The target was the acyl carrier protein of Thiolapillus sp.

Target sequence: TMIDDPTKDTIVQLAKDYLGENGYLTPPDVTLKSGLAEELELDSLDSVGLLTYIEDTLGFAVPQEEARGIRTLQDIYNCYKEYA

Starting minibinder sequence: QEELERFVNALEGRISDTEYRMLSLMAWFVLYDGEGEPGALSEEAEERRERRFQSFLRILRPFIEKYGSPELVELEEFVIEEYRALKEERRRLQ

The two are predicted to dock like this:
């Protein structure tokens, strides 16, 4: 039986948790393809807050230069796969 | 950018690891994300950078109050001074 990586669903749920805990309206269809600015409506500092929340929870760290390029939750997952 | 690292590194061990990581990245984004590109910024781009800078100061204030750490005050002072210097440099390119 094929098993999808549960970390993908975890990252989506962590993003929803972050939005809710910080008083944001959570879009009903958050997915890995969701753009942090475009769909989640996070400014650049909010996006850093989300990234560091996910990093802390999952135990990894993204190099500073690569954090600049993060646009979507998929980007965060890809960093998890590389650096975790 | 090397001076920012000095001020950020001084925080390690004095605040939580998560807070350290977050403030380090935020300070870097406020000061240096998008820097080094030739030419002046549009008025809208300058306003966006100003809002980001002010947001960082608002985010940092509770940490200064929570920890009472001179290292956080020094980081704040450095970010203010560096932001002003970078803004002045952009102005001279207009």
């Amino acid at each position: 039986t094929m098993i999808d990586d549960p970390t993908k669903d975890t990252i989506v749920q962590l993003a929803k948790d972050y939005l809710g805990e910080n008083g944001y309206l959570t879009p009903p269809d958050v997915t890995l393809k969701s753009g942090l600015a475009e769909e989640l409506e996070l400014d650049s500092l909010d996006s850093v807050g989300l990234l560091t929340y996910i990093e802390d929870t999952l135990g990894f760290a993204v190099p500073q230069e690569e954090a600049r390029g993060i646009r979507t939750l998929q980007d965060i997952y890809n960093c998890y796969k590389e650096y975790a | 950018q090397e001076e920012l690292e000095r001020f950020v590194n001084a925080l390690e061990g004095r605040i939580s690891d998560t807070e350290y990581r977050m403030l380090s990245l935020m300070a870097w984004f406020v000061l240096y994300d998008g820097e080094g590109e030739p030419g002046a910024l549009s008025e809208e781009a300058e306003e966006r950078r100003e809002r980001r800078f002010q947001s960082f100061l608002r985010i940092l204030r509770p940490f200064i109050e929570k920890y009472g750490s001179p290292e956080l005050v020094e980081l704040e002072e450095f970010v203010i001074e560096e932001y002003r210097a970078l803004k002045e440099e952009r102005r001279r390119l207009q």

Every structure and binding outcome described here came from computation rather than from experimental measurement.

## Variant 1: Met22 and Leu25

The first variant changed methionine 22 to serine and leucine 25 to tyrosine, both in the binder's second helix. Met22 had rested against target Thr52, and Leu25 against target Val48 and Gln64. Given these replacements, predicted binding dropped sharply, and the starting design remained the parent sequence. The variant could not be placed reliably on the target, so no contacts were available to explain the loss.

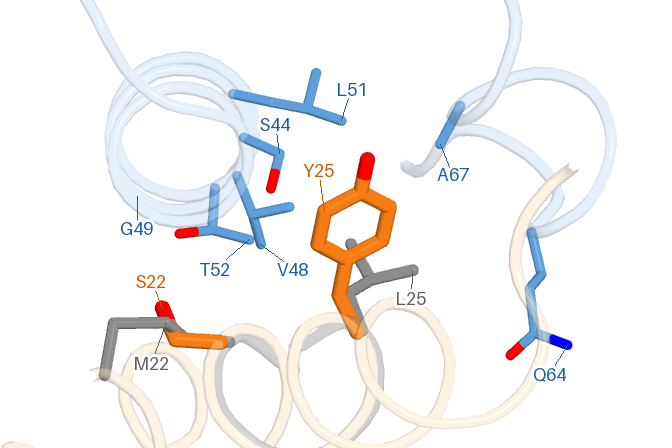
Methionine 22 to serine and leucine 25 to tyrosine, overlaid on the parent pose near target Val48, Thr52 and Gln64, with old side chains gray, new ones orange and target residues blue. These views use one predicted model apiece and draw its polar contacts as dashes; the text follows the consensus of the predictions, so the two can differ.

## Variant 2: Arg52

In the binder's third helix, arginine 52 to phenylalanine replaced a side chain that lay against target Leu45. The replacement severely compromised predicted affinity and was discarded. The bound arrangement was uncertain, but a rigid ring may have fitted poorly where a flexible arginine could bend.

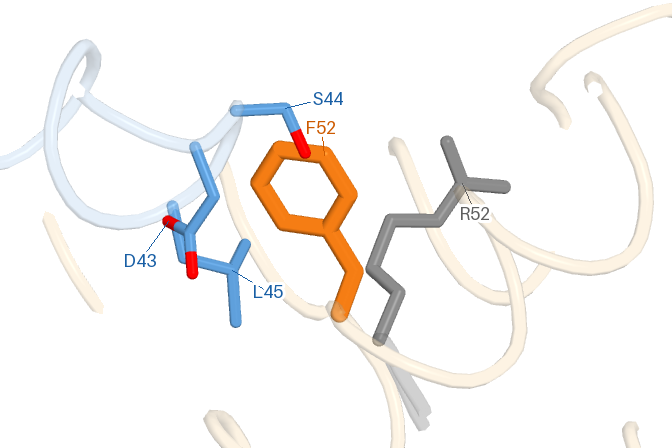
Arginine 52 to phenylalanine, overlaid on the parent pose near target Asp43, Ser44 and Leu45.

## Variant 3: Leu25

Leucine 25 to tyrosine was next made alone, at the binder's contact with target Val48 and Gln64. The prediction was that it weakened binding greatly, and the parent sequence stood. No dependable complex emerged, although a large, hydroxyl-bearing ring plausibly suited the surface around target Val48 less well than leucine. This replacement could by itself have accounted for the result of variant 1.

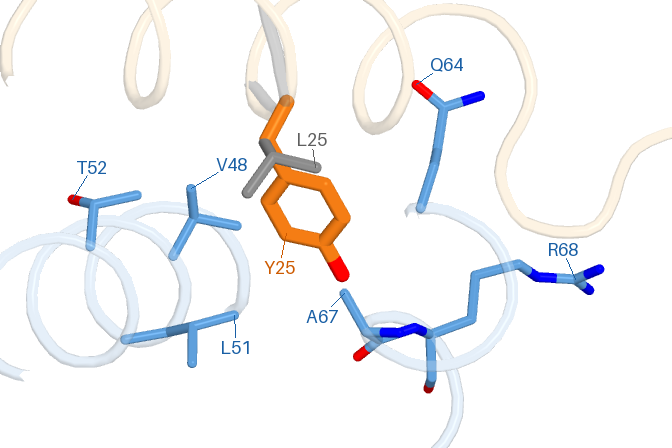
Leucine 25 to tyrosine, overlaid on the parent pose near target Val48, Gln64 and Ala67.

## Variant 4: Arg21 and Trp28

Arginine 21 to threonine and tryptophan 28 to aspartate both altered the second helix. Binder Arg21 had touched target Thr52, formed a salt bridge with Glu55 and hydrogen-bonded to the Val62 backbone, while binder Trp28 lay against target Gln64 and Arg68. This form was predicted to perform far worse than the parent sequence and was dropped. Its placement was unresolved, but both new side chains were probably too short to preserve those interactions.

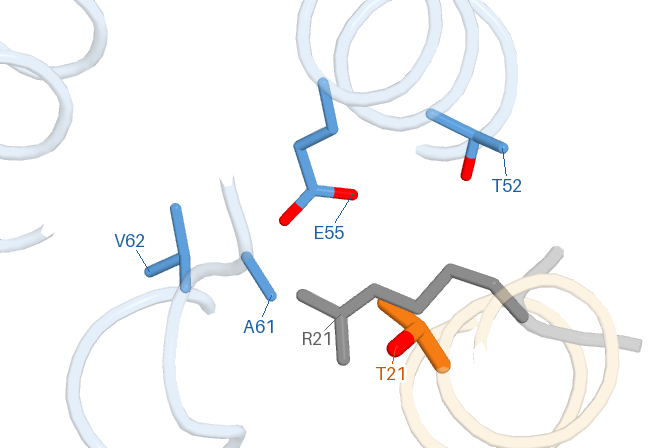
Arginine 21 to threonine, with target Thr52, Glu55 and Val62.

## Variant 5: Phe29 and Arg52

Phenylalanine 29 to serine, in the second helix, accompanied arginine 52 to leucine. Phe29 had met target Val48, Ala67 and Arg68, and Arg52 had met target Leu45. For this variant, binding was expected to be weaker than that of the parent sequence, which was kept. Loss of the ring's nonpolar surface was a possible cause, though no trustworthy pose supported that reading.

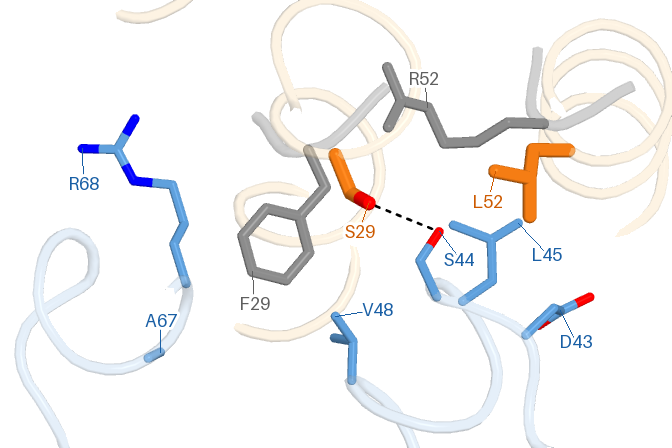
Phenylalanine 29 to serine and arginine 52 to leucine, with target Leu45, Val48, Ala67 and Arg68.

## Variant 6: Thr18 and Arg52

Threonine 18 to arginine replaced a second-helix residue hydrogen-bonded to target Asp56, and arginine 52 to isoleucine changed the neighbour of target Leu45. With both replacements, predicted binding rose, and the variant became the parent sequence.

Binder Arg18 lay along target Tyr53 and Asp56 and hydrogen-bonded to the Gly49 backbone, while binder Ile52 contacted target Asp43 and Leu45. A long cation near an aspartate and a compact hydrophobic group beside a leucine both seemed suitable, but their contributions could not be separated.

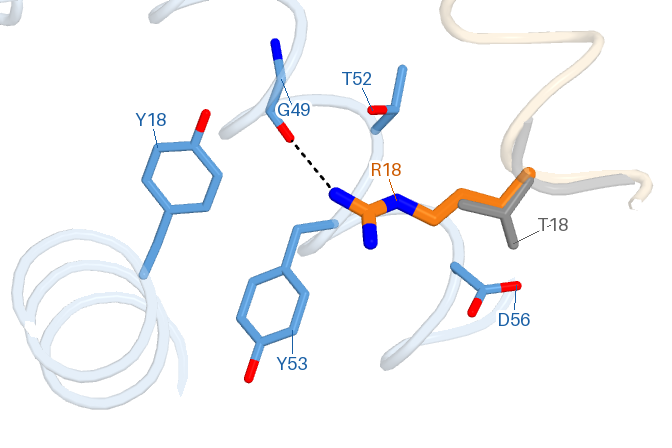
Threonine 18 to arginine, with target Gly49, Tyr53 and Asp56.

## Variant 7: Met26 and Glu35

Methionine 26 to glutamate, in the second helix, was combined with glutamate 35 to glycine in the following loop. Met26 had covered target Leu45 and Val48, whereas Glu35 only grazed target Ser44. The pair badly compromised modelled affinity and was not retained. No clear binding geometry resulted, perhaps because a carboxylate was costly to bury against nonpolar side chains.

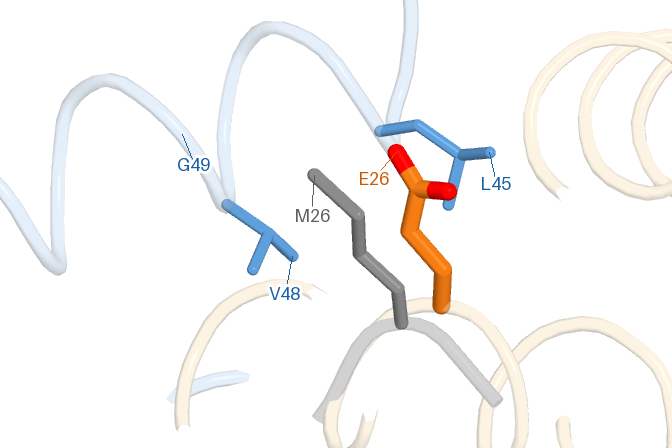
Methionine 26 to glutamate, overlaid on the parent pose near target Leu45, Val48 and Gly49.

## Variant 8: Met22, Phe56 and Ile59

Methionine 22 to serine was joined by phenylalanine 56 to leucine and isoleucine 59 to valine. Met22 had touched target Gly49 and Thr52, and the other two reached target Leu45 from the third helix. The expectation was of much weaker binding, so the parent sequence stayed. Shrinking all three side chains may have left the interface underfilled, although the pose was too uncertain to show this.

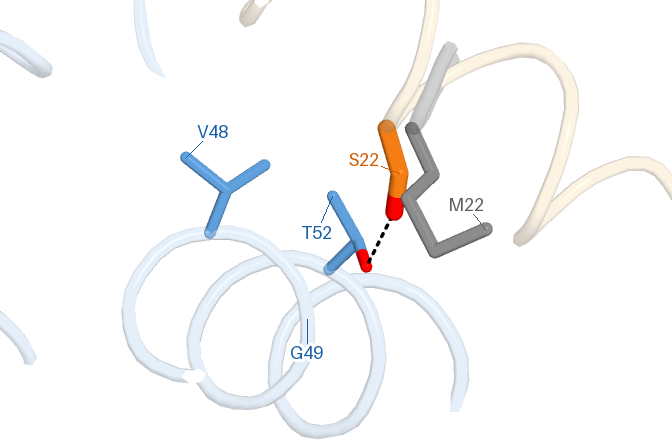
Methionine 22 to serine, with target Val48, Gly49 and Thr52.

## Variant 9: Met22 and Ile59

Methionine 22 to tyrosine altered the same contact with target Gly49 and Thr52, while isoleucine 59 to valine again shortened a partner of target Leu45. Against the target, this form was computed to fare far worse than the parent sequence and was set aside. It had no well-defined placement. The tyrosine may have crowded the target helix, or the valine shared with variant 8 may have been responsible.

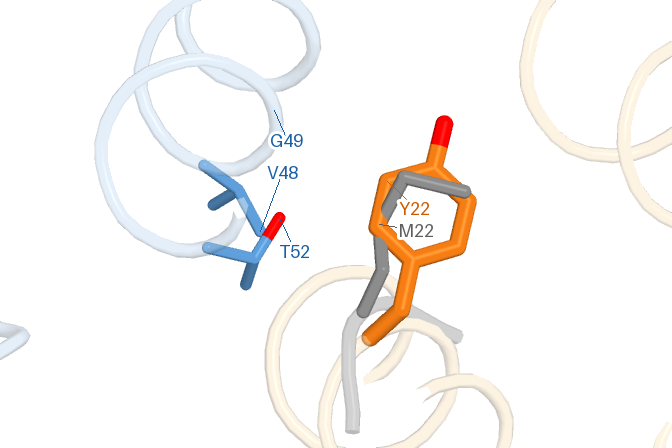
Methionine 22 to tyrosine, with target Val48, Gly49 and Thr52.

## Variant 10: Ser55

Serine 55 to lysine lengthened a third-helix residue that had scarcely reached target Asp43 and Leu45. Binding of this variant was expected to be far stronger than that of the parent sequence, which it replaced.

Binder Lys55 lay against target Asp43 and Leu45 and formed salt bridges with Asp43 and Asp46, while binder Val30 lost its contact with Leu45. Lysine probably suited this site in two ways: its methylene groups could cover the leucine, and its terminal charge could pair with the flanking aspartates.

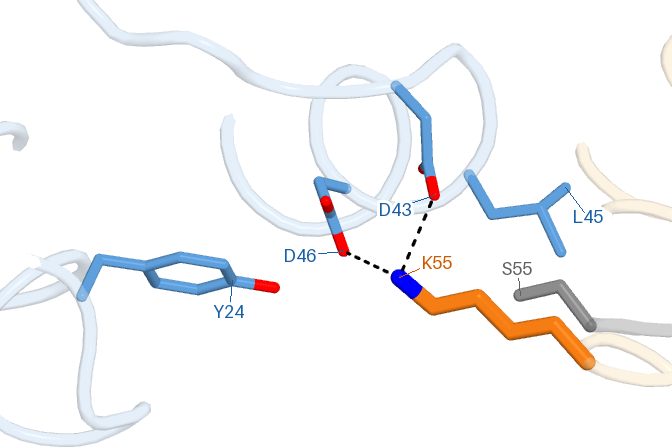
Serine 55 to lysine, with target Asp43, Leu45 and Asp46.

## Variant 11: Arg21, Asp33 and Gly34

Arginine 21 to alanine came with two loop replacements, aspartate 33 to histidine and glycine 34 to serine. Arg21 had engaged target Thr52, Glu55 and the Val62 backbone. Both loop residues only brushed target Arg68 by this stage, and Asp33 also grazed target Ser44. Given these changes, predicted binding fell steeply, and none was kept. The complex was poorly defined, but removal of the arginine's salt bridge and hydrogen bond seemed the likeliest cause.

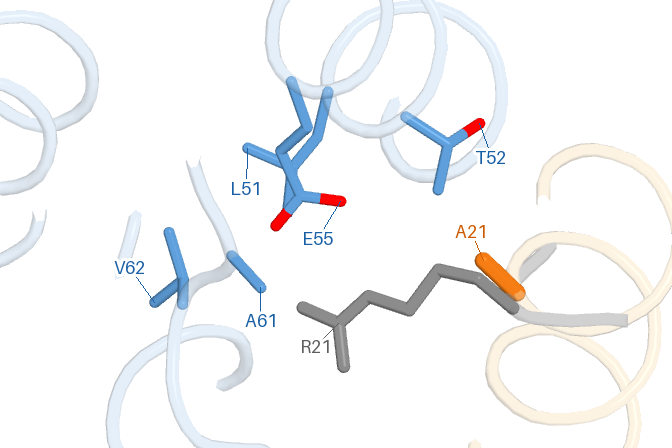
Arginine 21 to alanine, overlaid on the parent pose near target Thr52, Glu55 and Val62.

## Variant 12: Glu5, Phe29 and Ile52

This variant combined glutamate 5 to aspartate, phenylalanine 29 to histidine and isoleucine 52 to glutamate. Glu5, in the first helix, had no persistent target contact, whereas Phe29 met target Val48 and Arg68, and Ile52 met target Asp43 and Leu45. The replacements heavily compromised predicted affinity and were discarded.

Binder His29 now touched target Ser44, binder Glu52 hydrogen-bonded to the same serine, and binder Asp5 remained unengaged. These polar contacts apparently did not repay the loss of nonpolar packing.

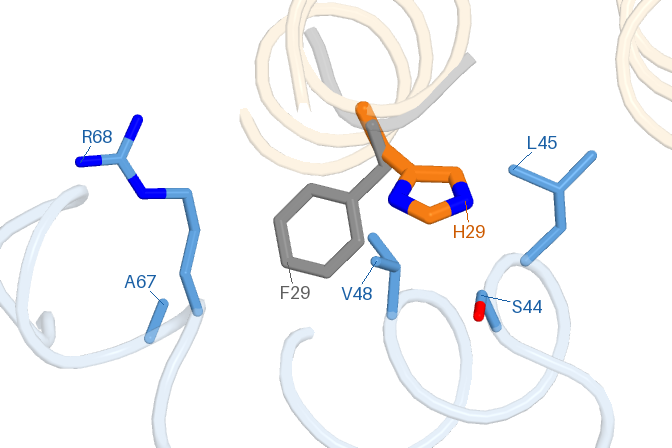
Phenylalanine 29 to histidine, with target Ser44, Val48 and Arg68.

## Variant 13: Arg18, Leu25 and Phe29

Arginine 18 to tryptophan, leucine 25 to glutamine and phenylalanine 29 to tryptophan all fell in the second helix. Arg18 had contacted target Tyr53 and Asp56, Leu25 target Val48 and Gln64, and Phe29 target Val48 and Arg68. The prediction was that binding weakened greatly, leaving the parent sequence in place. Without a credible pose, lost charge, added polarity and excess bulk all remained possible explanations.

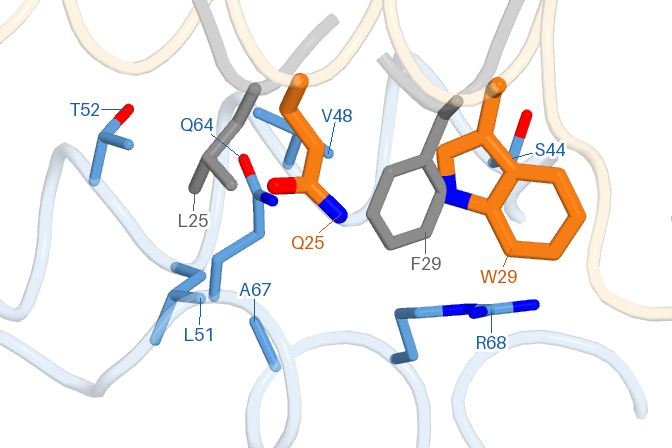
Leucine 25 to glutamine and phenylalanine 29 to tryptophan, overlaid on the parent pose near target Val48, Gln64 and Arg68.

## Variant 14: Ile52

Isoleucine 52 to histidine changed a single binder residue that rested on target Asp43 and Leu45. This form was modelled as performing far worse than the parent sequence and was dropped. Binder His52 kept the contact with Asp43 but not with Leu45, which binder Val30 touched once more. Together with variant 2, this suggested that rings fitted the position poorly and that aliphatic contact with the target leucine mattered.

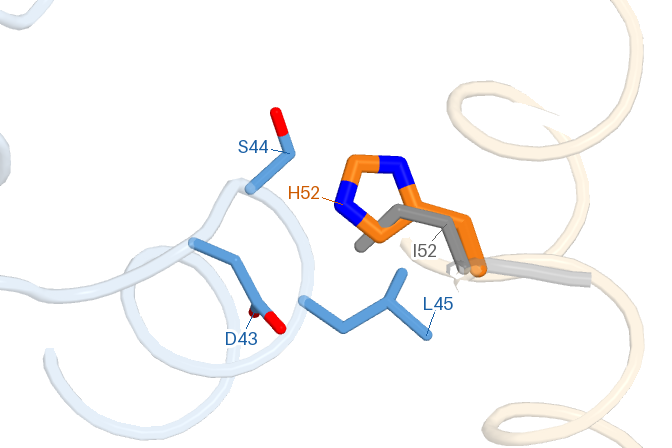
Isoleucine 52 to histidine, with target Asp43, Ser44 and Leu45.

## Variant 15: Phe7, Glu19 and Asp33

Phenylalanine 7 to glutamine and glutamate 19 to aspartate changed first- and second-helix residues with no lasting target contact. Aspartate 33 to glutamate lengthened the loop residue that skimmed target Ser44 and Arg68. For this variant, binding was expected to be stronger than that of the parent sequence, and all three replacements were carried forward.

Binder Glu33 hydrogen-bonded to target Ser44, plausibly through its added reach. Elsewhere in the binder, Arg18 gained a salt bridge with target Asp56 but left Tyr53, Arg21 gained contact with target Ala61, and Leu25 lost contact with target Gln64. The improvement could not be assigned to any one replacement.

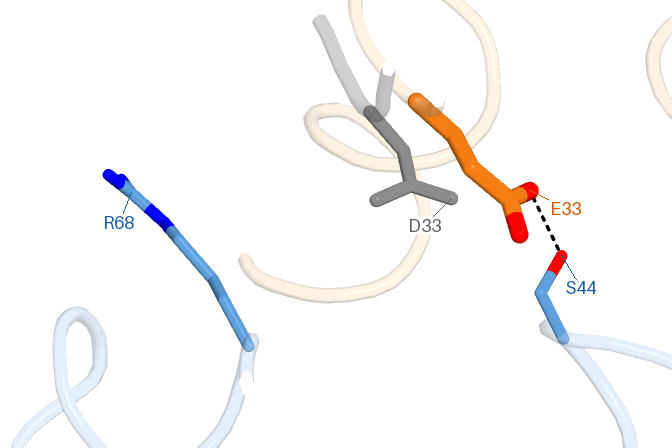
Aspartate 33 to glutamate, with target Ser44 and Arg68.

## Variant 16: Arg21, Met26 and Trp28

Arginine 21 to tryptophan, methionine 26 to glycine and tryptophan 28 to glutamine were made together. Arg21 had engaged target Glu55, Ala61 and the Val62 backbone, Met26 target Leu45 and Val48, and Trp28 target Arg68. With these replacements, computed binding dropped sharply, and the parent sequence was retained. No reliable complex was obtained. The salt bridge and much nonpolar contact were presumably lost, and glycine may also have destabilized the helix.

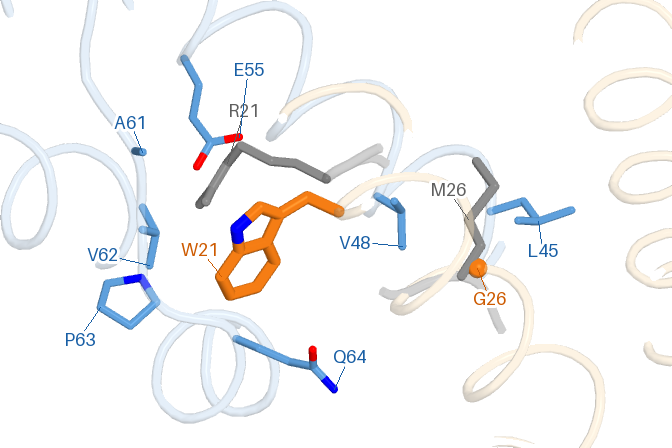
Arginine 21 to tryptophan and methionine 26 to glycine, with target Leu45, Val48, Glu55 and Val62.

## Variant 17: Leu25

Leucine 25 to phenylalanine enlarged a binder residue that now sat against target Val48 and Ala67. The replacement reduced predicted affinity and was not adopted. Phe25 kept both partners and added target Gln64, so the contacts alone did not explain the decline. As with tyrosine, a flat ring may have matched the site less well than a branched chain.

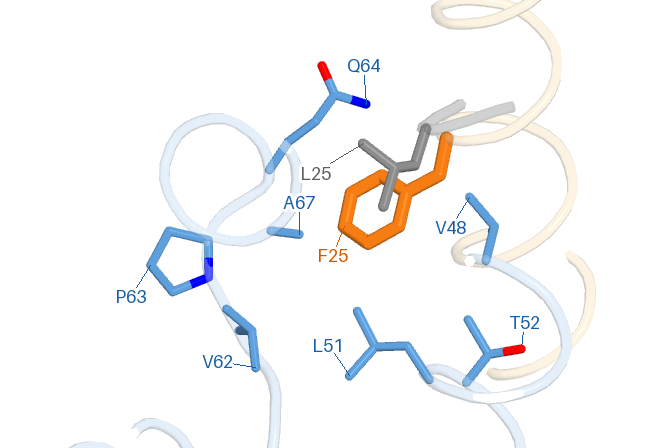
Leucine 25 to phenylalanine, with target Val48, Gln64 and Ala67.

## What the predictions favored

Variant 15 was the best of the series, with a confidently modelled interface and far better predicted binding than the start. It carried phenylalanine 7 to glutamine, threonine 18 to arginine, glutamate 19 to aspartate, aspartate 33 to glutamate, arginine 52 to isoleucine and serine 55 to lysine.

Final sequence: QEELERQVNALEGRISDRDYRMLSLMAWFVLYEGEGEPGALSEEAEERRERIFQKFLRILRPFIEKYGSPELVELEEFVIEEYRALKEERRRLQ

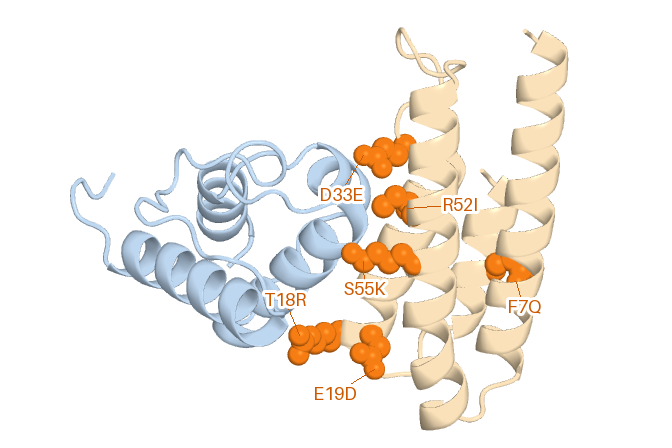
The whole final complex, with the target pale blue, the binder pale orange and side chains that differ from the start as orange spheres.

The predictions favored a nonpolar centre over target Leu45, Val48 and Thr52, supplied by binder Met22, Leu25, Met26 and Phe29 on the second helix and Ile52 and Ile59 on the third. Around it, they favored long cationic side chains facing the target's carboxylates: binder Arg18 at Asp56, binder Arg21 at Glu55 and binder Lys55 at Asp43 and Asp46. The lysine was the only gain traced to a single replacement. At the edge, binder Trp28 lay against target Arg68, and binder Glu33 hydrogen-bonded to target Ser44.

The clearest choices to avoid were tyrosine or phenylalanine at binder position 25 and phenylalanine or histidine at position 52. On the less direct evidence of combined replacements, the predictions also disfavored removing binder Arg21 and making the central hydrophobic residues smaller, bulkier or more polar.